# Reading a nanobody's interface with a RelE/ParE family toxin

The surface this nanobody covers has two parts: a helical face where charged side chains lie among hydrophobic ones, and a neighboring strand at the start of the chain. It belongs to a type II toxin-antitoxin system RelE/ParE family toxin from a Flavobacteriales bacterium.

Target sequence: MLIIKPEALEEIRQAHLWYAVQQPGLGDRSREDLRACLQFVVDNPPGFAERKKPYRAALLERFPYVVWYAIEGHDVVVYRVRHEKQRPIRRFSDR

Starting nanobody: QVQLQESGGGLVQAGGSLRLSCAASGSTSSISEMGWYRQAPGKQREFVAISWLGLPLYAGSVKGRFTISRDNAKNTVYLQMNSLEPEDTAVYYCNVLTETQDYWGQGTQVTVSA

Modelled complex:
């Protein structure tokens, strides 16, 4: 099952709005890239390296974003979605 | 412009099930995601589930109990709610996102009694 933390959902929505302002259609294209990334991760959870245990970093193919997730039993839990040039994550979740 | 119609709410005993529906009409070709949020009295609205062209994402609190599905031909999203608890009592809002704008339904009341 694909679980998303509130912080990651907000980061996704902010990225969408940012790209939508830059050029018509760019927000939708960034979301398509993200959706494809999340589909790959849910189909192949160990497919990306643990760049900060227990968190794995999945890179989008076309846009400069990283999906930070962990495998928790039968679930893929998305903790953060960050621009690849943002500062290192100090805290993945308040919970 | 997008118009949303929710249905399927009601009163149910703890442990019961309900299925919510939300049909989108109007300028629906630009819809990128459809989903559900909920708001209990005195609390902030919280995320429940979204569907991205058939890829479901859930809040942790509804894991394994709720299932979101989408019928793209009908521009309709469904929320199957199983193993309902009194804490699930809230107004459930359909949410649709286009590239530029959020759209919200009027909400449907779900009440789970002990």
């Amino acid at each position: 099952m694909l679980i998303i933390k509130p912080e990651a959902l907000e980061e996704i929505r902010q990225a969408h709005l940012w790209y939508a302002v830059q050029q018509p259609g760019l927000g939708d294209r960034s979301r398509e890239d993200l959706r494809a990334c999340l589909q790959f991760v849910v189909d192949n959870p160990p497919g990306f390296a643990e760049r900060k245990k227990p968190y794995r970093a999945a890179l989008l193919e076309r846009f400069p974003y990283v999906v930070w997730y962990a495998i928790e039993g039968h679930d893929v839990v998305v903790y953060r979605v960050r621009h690849e040039k943002q500062r290192p994550i100090r805290r993945f979740s308040d919970r | 412009q997008v118009q949303l119609q929710e249905s399927g709410g009601g009163l149910v005993q703890a442990g019961g099930s309900l299925r919510l529906s939300c049909a989108a009409s109007g300028s629906t070709s630009s819809i990128s995601e459809m989903g559900w949020y909920r708001q209990a009295p005195g609390k902030q609205r919280e995320f429940v589930a979204i569907s991205w062209l058939g890829l479901p994402l859930y809040a942790g609190s509804v894991k394994g109990r709720f299932t979101i599905s989408r019928d793209n031909a009908k521009n309709t999203v469904y929320l199957q709610m199983n193993s309902l608890e009194p804490e699930d009592t809230a107004v459930y809002y359909c949410n649709v996102l286009t590239e530029t704008q959020d759209y919200w339904g009027q909400g449907t009341q779900v009440t789970v009694s002990a």

All structures and binding effects here are computed, and none has been tested experimentally. Numbering runs sequentially along each chain, without an antibody scheme.

At the start, the binder's CDR2 region pairs with the target strand through Y58 and rests W52, L55 and L57 on nearby side chains. Binder E33, in CDR1, forms salt bridges with target R13 and R31, while binder E99, in CDR3, reaches target H16 and G25 through D28. Each variant is built from, and compared with, the best design so far, called the reference.

## E33→R/L57→I/A59→V

As a result of E33→R/L57→I/A59→V, much predicted affinity is lost. Arginine puts a positive charge where binder E33 pairs with target R13 and R31, so repulsion is plausible. However, the variant has no reliable modeled pose, and the other two substitutions, beside the target strand, may contribute.

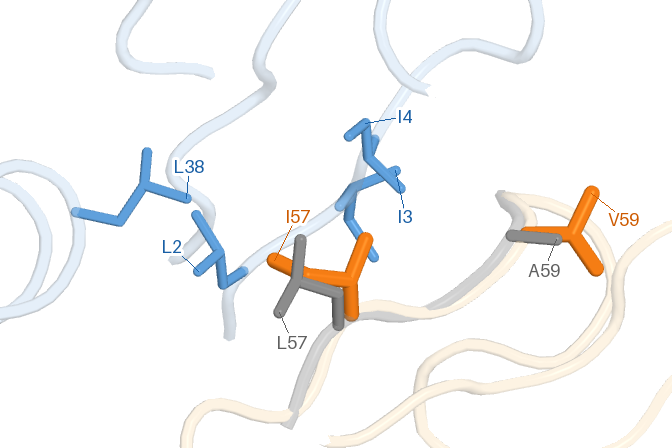
Binder L57→I/A59→V, overlaid on the reference pose near target L2, I3, I4 and L38, with old side chains gray, new ones orange and target residues blue. These views use one predicted model apiece and draw its polar contacts as dashes; the discussion ignores those that don't recur across predictions.

## L55→H/Y58→L

The predicted binding verdict on L55→H/Y58→L is much worse. In the reference, binder L55 nestles against target L2, R35, L38 and Q39, and binder Y58 lies against target M1. A more polar side chain at 55 and the loss of the ring at 58 could each spoil this packing, though the new contacts are uncertain.

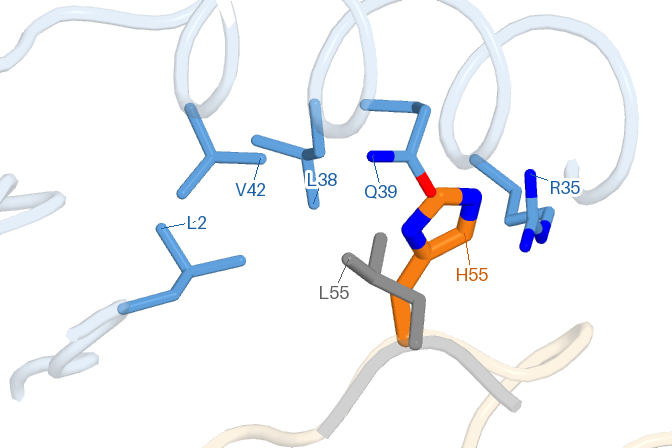
Binder L55→H, overlaid on the reference pose among target L2, R35, L38, Q39 and V42.

## L53→Y/L55→S/L97→D

Basically, L53→Y/L55→S/L97→D pushes predicted binding far downward. Before the change, the backbone of binder L53 hydrogen-bonds to target R35, and binder L97 grazes target H16 and R31. Serine would fill little of the space binder L55 occupies, but with three substitutions and no dependable pose, the cause stays open.

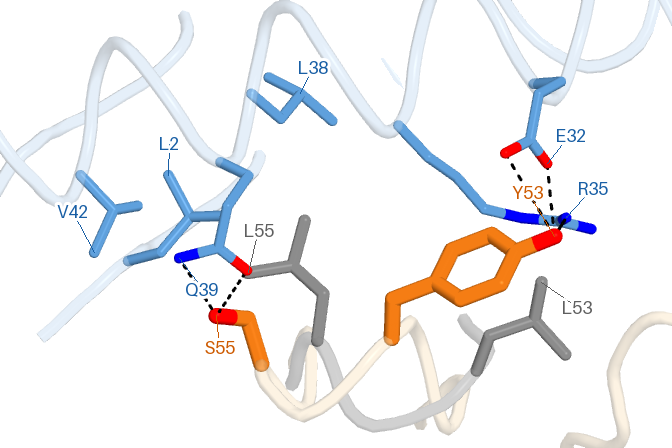
Binder L53→Y/L55→S near target L2, E32, R35, L38 and Q39.

## P56→I/A59→W

P56→I/A59→W is predicted to make the nanobody bind far worse. Binder position 56 only brushes target L2 with either residue, while the new tryptophan gains packing against target K5 and P6. Other contacts appear too, but target L2 loses both its packing with binder L55 and its backbone hydrogen bond with binder Y58. The added contacts may come at the expense of the strand pairing.

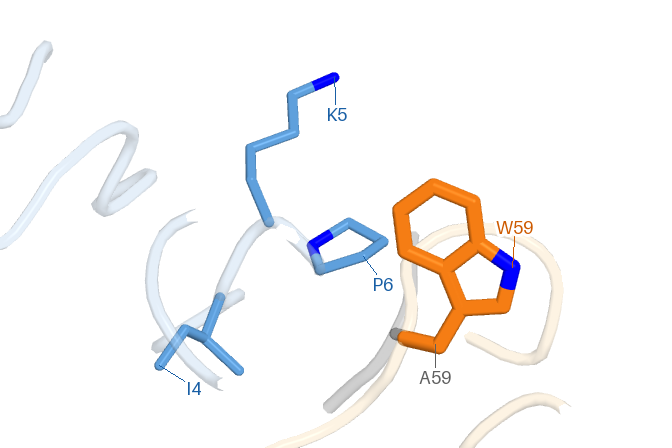
Binder A59→W beside target I4, K5 and P6.

## L55→Q/L57→W/Y58→M

L55→Q/L57→W/Y58→M against the reference gives a large predicted advantage to the reference. All three original residues lie against the target strand, together covering its M1, L2 and I4. The variant cannot be placed with confidence, so added polarity at 55 and crowding at 57 are only possible explanations.

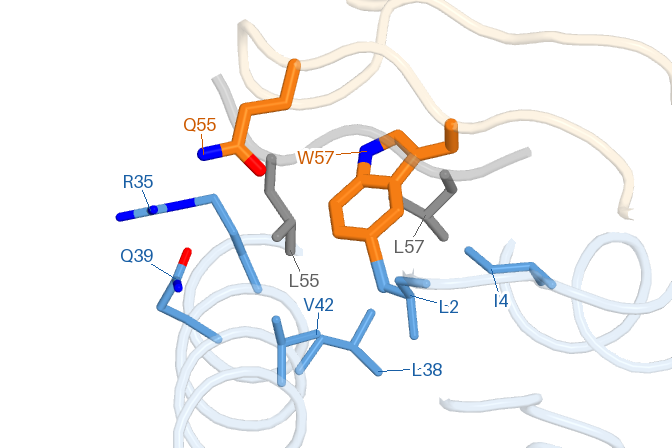
Binder L55→Q/L57→W near target L2, I4, R35, L38 and Q39.

## L55→Y/P56→L

With L55→Y/P56→L, expected affinity falls steeply, and no trustworthy complex emerges. Tyrosine may be too bulky for the leucine's place by target L2 and L38. Binder P56 has little contact with the target, but replacing a proline can alter the local backbone.

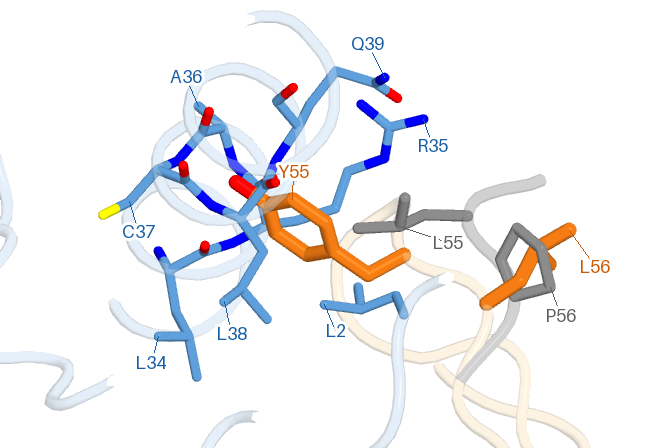
Binder L55→Y/P56→L, overlaid on the reference pose near target L2 and L34 through Q39.

## L55→Q/L57→E

For L55→Q/L57→E, the computed verdict is greatly weakened binding. Two leucines that cover target L2, I4 and L38 become a polar residue and a charged one. Burying such groups against hydrocarbon is usually costly, a likely reason here, although the variant's pose is unresolved.

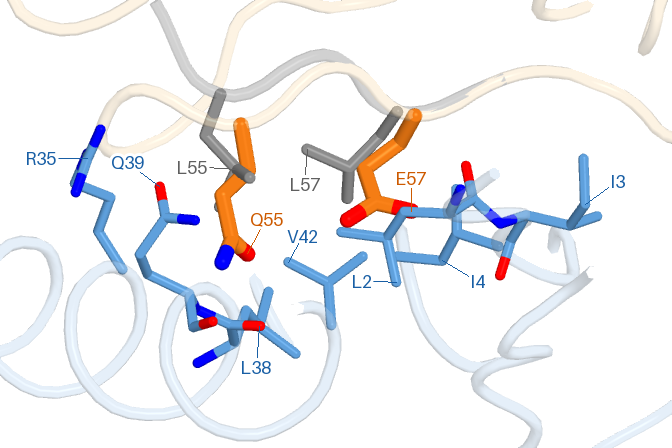
Binder L55→Q/L57→E, overlaid on the reference pose near target L2, I4, R35, L38 and Q39.

## L53→N/L57→A/E99→D

L53→N/L57→A/E99→D pushes predicted binding upward, and this variant becomes the reference. Binder A57 still reaches target L2 and I4 despite its smaller size, and binder W52 replaces F47 in packing against that I4. Binder N53 loses the backbone hydrogen bond to target R35. The shorter D99 gives up packing against target H16 and A20 but keeps hydrogen bonds to the backbone of target G25, G27 and D28. This comparison alone cannot assign the gain to one substitution.

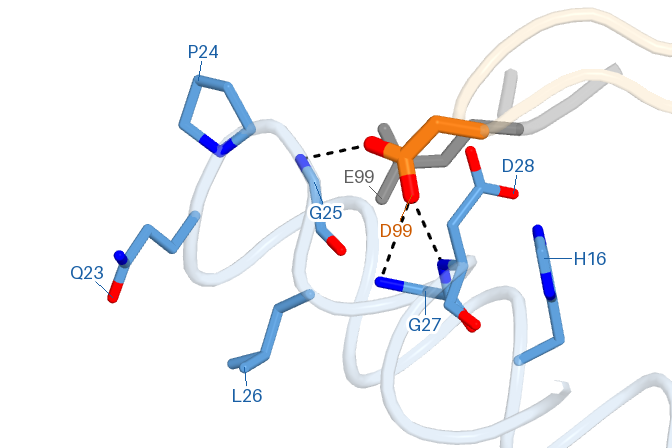
Binder E99→D beside target H16 and Q23 through D28.

## L55→Q/A59→W

L55→Q/A59→W is expected to make the nanobody bind much worse. Glutamine again puts an amide where leucine meets target L2 and L38, while tryptophan adds bulk where alanine skims target I3 and I4. Either could be responsible, and there is no credible pose to distinguish them.

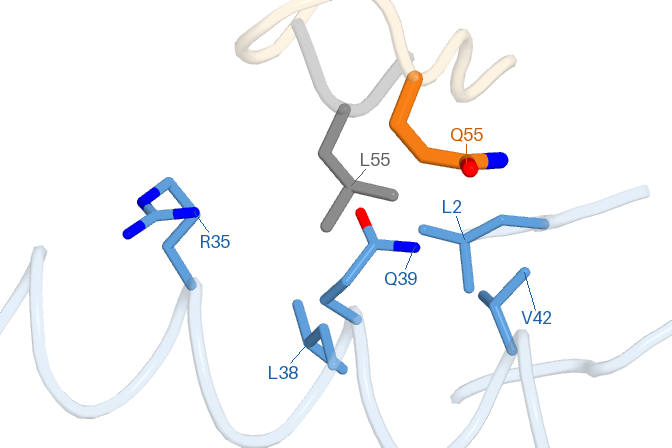
Binder L55→Q among target L2, R35, L38, Q39 and V42.

## A57→L

Comparing A57→L with the reference, predicted binding strongly favors the reference. Both side chains contact target L2 and I4, but with leucine, binder W52 leaves target I4 and meets target R31 and L34, and binder D99 loses some contact with target G25 and G27. This single reversal shows that alanine is preferred in this background, perhaps because it lets the neighboring residues settle better.

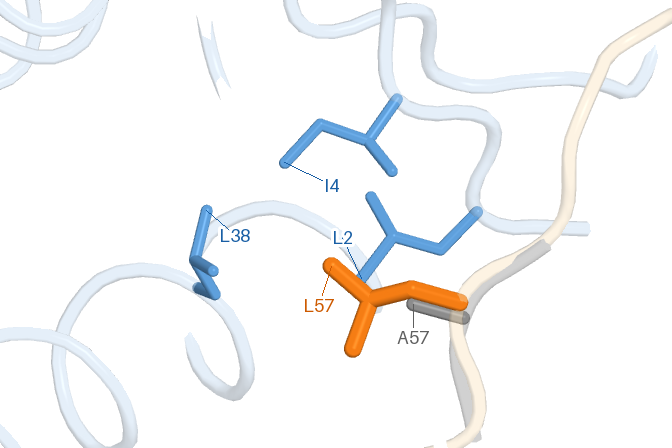
Binder A57→L beside target L2, I4 and L38.

## E33→M/W52→I

As a result of E33→M/W52→I, predicted affinity is gained, and both substitutions enter the reference. Binder position 33 trades a salt bridge with target R31 for packing against target I12, H16 and R31. Binder I52 rests against target R31, giving up the tryptophan's broader coverage. Nearby, binder I50 meets target L9, and binder S32 and N53 gain contacts with target R31.

Arginine has a hydrocarbon stem as well as a charged tip, which may explain why nonpolar neighbors suit it. The two substitutions' contributions cannot be separated.

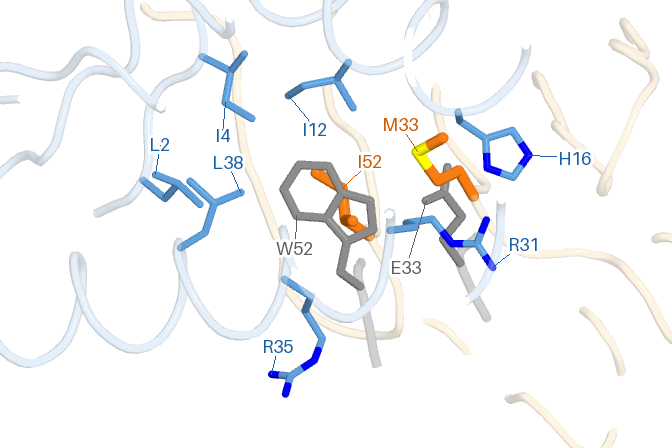
Binder E33→M/W52→I near target I4, I12, H16, R31, R35 and L38.

## T100→W

The modeled binding verdict on T100→W is roughly steady, so the reference keeps threonine. Either residue makes only glancing contact with target L17. A large side chain seems to add little when it finds no surface to cover.

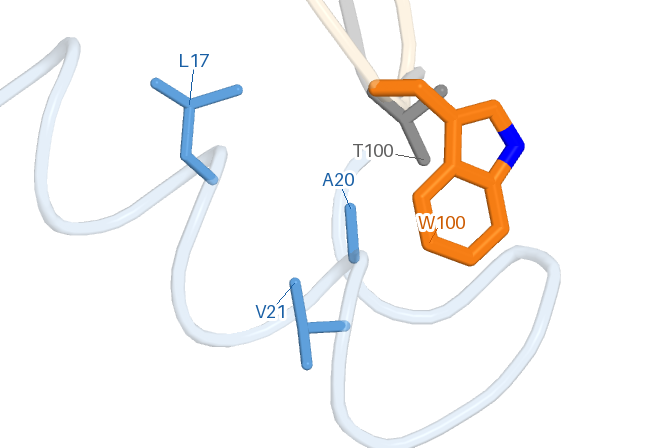
Binder T100→W near target L17, A20 and V21.

## S32→A

Put simply, S32→A moves predicted binding upward, and it is carried forward. Serine hydrogen-bonds to target R31 and packs against it. Alanine keeps the packing, hydrogen-bonds to that arginine through its backbone and also reaches target H16. Binder M33 gains contact with target R13, while target H16 exchanges contacts with binder L97 and T98 for a hydrogen bond with binder D99. The hydroxyl appears dispensable, and a plain methyl group may fit more snugly.

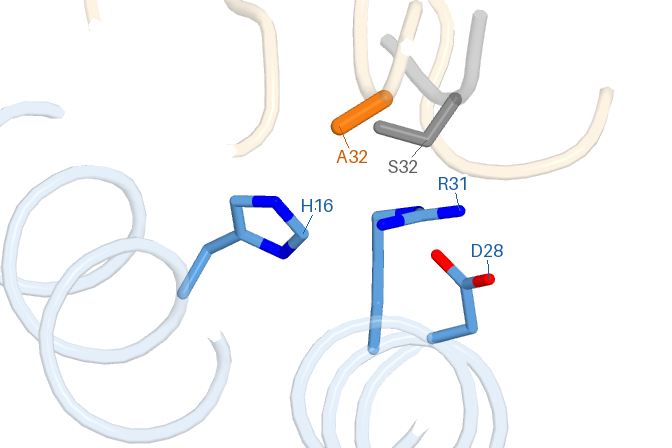
Binder S32→A beside target H16, D28 and R31.

## A32→Q/I52→D

A32→Q/I52→D makes the nanobody bind far worse in the prediction. Where binder I52 now has only light contacts, aspartate forms a salt bridge with target R31 and leans on target R35. Yet binder Q32 leaves target H16 and R31 for target D28, and binder M33 loses its packing against target I12, R13 and H16. The new charge pair apparently fails to repay the lost packing.

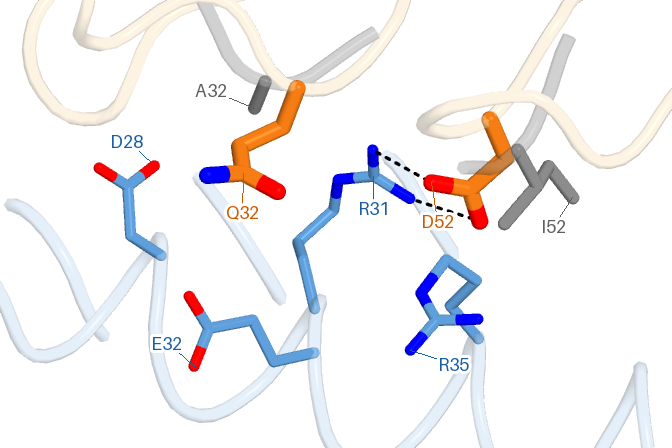
Binder A32→Q/I52→D near target D28, R31, E32 and R35, with the old binder overlaid on the new pose.

## D99→N

D99→N against the reference is about a tie in predicted binding, and aspartate stays. Asparagine preserves the hydrogen bond to target H16 and the contact with target A20 while removing a negative charge near target D28. That repulsion therefore seems to cost little.

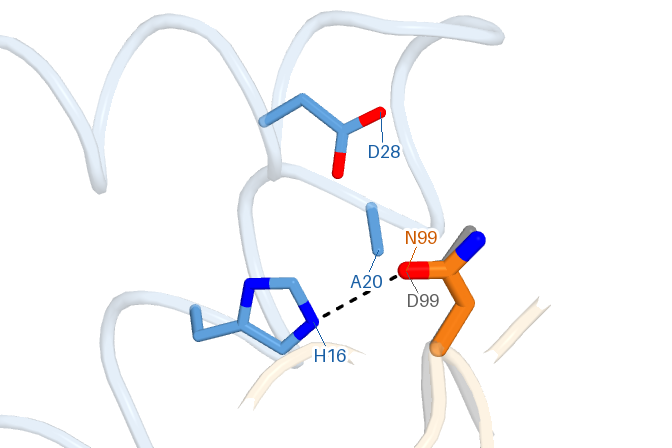
Binder D99→N near target H16, A20 and D28.

## L55→M/D99→E

As a result of L55→M/D99→E, predicted affinity is lost. Methionine keeps the contacts with target L2, L38 and Q39 but drops target R35. Glutamate loses the hydrogen bond to target H16 and the packing against target A20, yet stays near the target's like-charged D28. Binder M33 also loses contact with target R13. Either substitution could account for the decline.

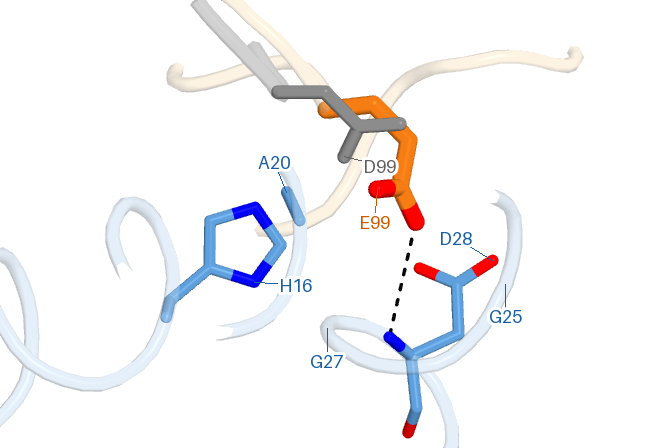
Binder D99→E near target H16, A20, G25, G27 and D28.

## What this target wants from a binder

The best design is the S32→A variant, which carries S32→A/E33→M/W52→I/L53→N/L57→A/E99→D in all. Its interface is modeled with confidence, and it is predicted to bind far better than the starting nanobody.

Final sequence: QVQLQESGGGLVQAGGSLRLSCAASGSTSSIAMMGWYRQAPGKQREFVAISINGLPAYAGSVKGRFTISRDNAKNTVYLQMNSLEPEDTAVYYCNVLTDTQDYWGQGTQVTVSA

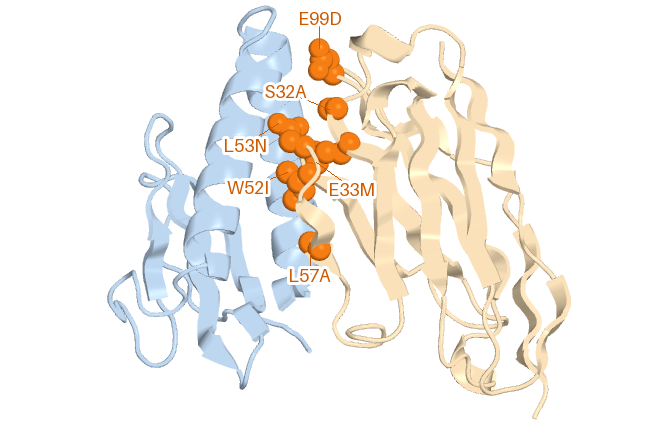
The final complex, with the target pale blue, the binder pale orange and side chains that differ from the start as orange spheres.

Along the target strand, the predictions favor compact nonpolar side chains: leucine at binder position 55, against target L2 and L38, and alanine at 57, over target L2 and I4. Every variant replacing L55 fares worse, though each also changes something else. The best design retains the backbone pairing of binder Y58 and the salt bridge from binder K63 to target D75.

On the helical face, the predictions favor alanine at binder position 32 and methionine at 33, around target H16 and R31, with the methionine accompanied by isoleucine at 52. Polar contacts complete the site: binder N53 with target R31 and E32, and binder N95 and D102, never varied, with target R13. Binder position 99 accepts aspartate or asparagine, and tryptophan at 100 brings no clear gain.

The predictions argue against leucine at binder position 57 in the improved background. Less directly, they discourage polar or aromatic residues at 55, extra bulk at 59, positive charge at 33, and any new salt bridge that costs the packing around binder positions 32 and 33.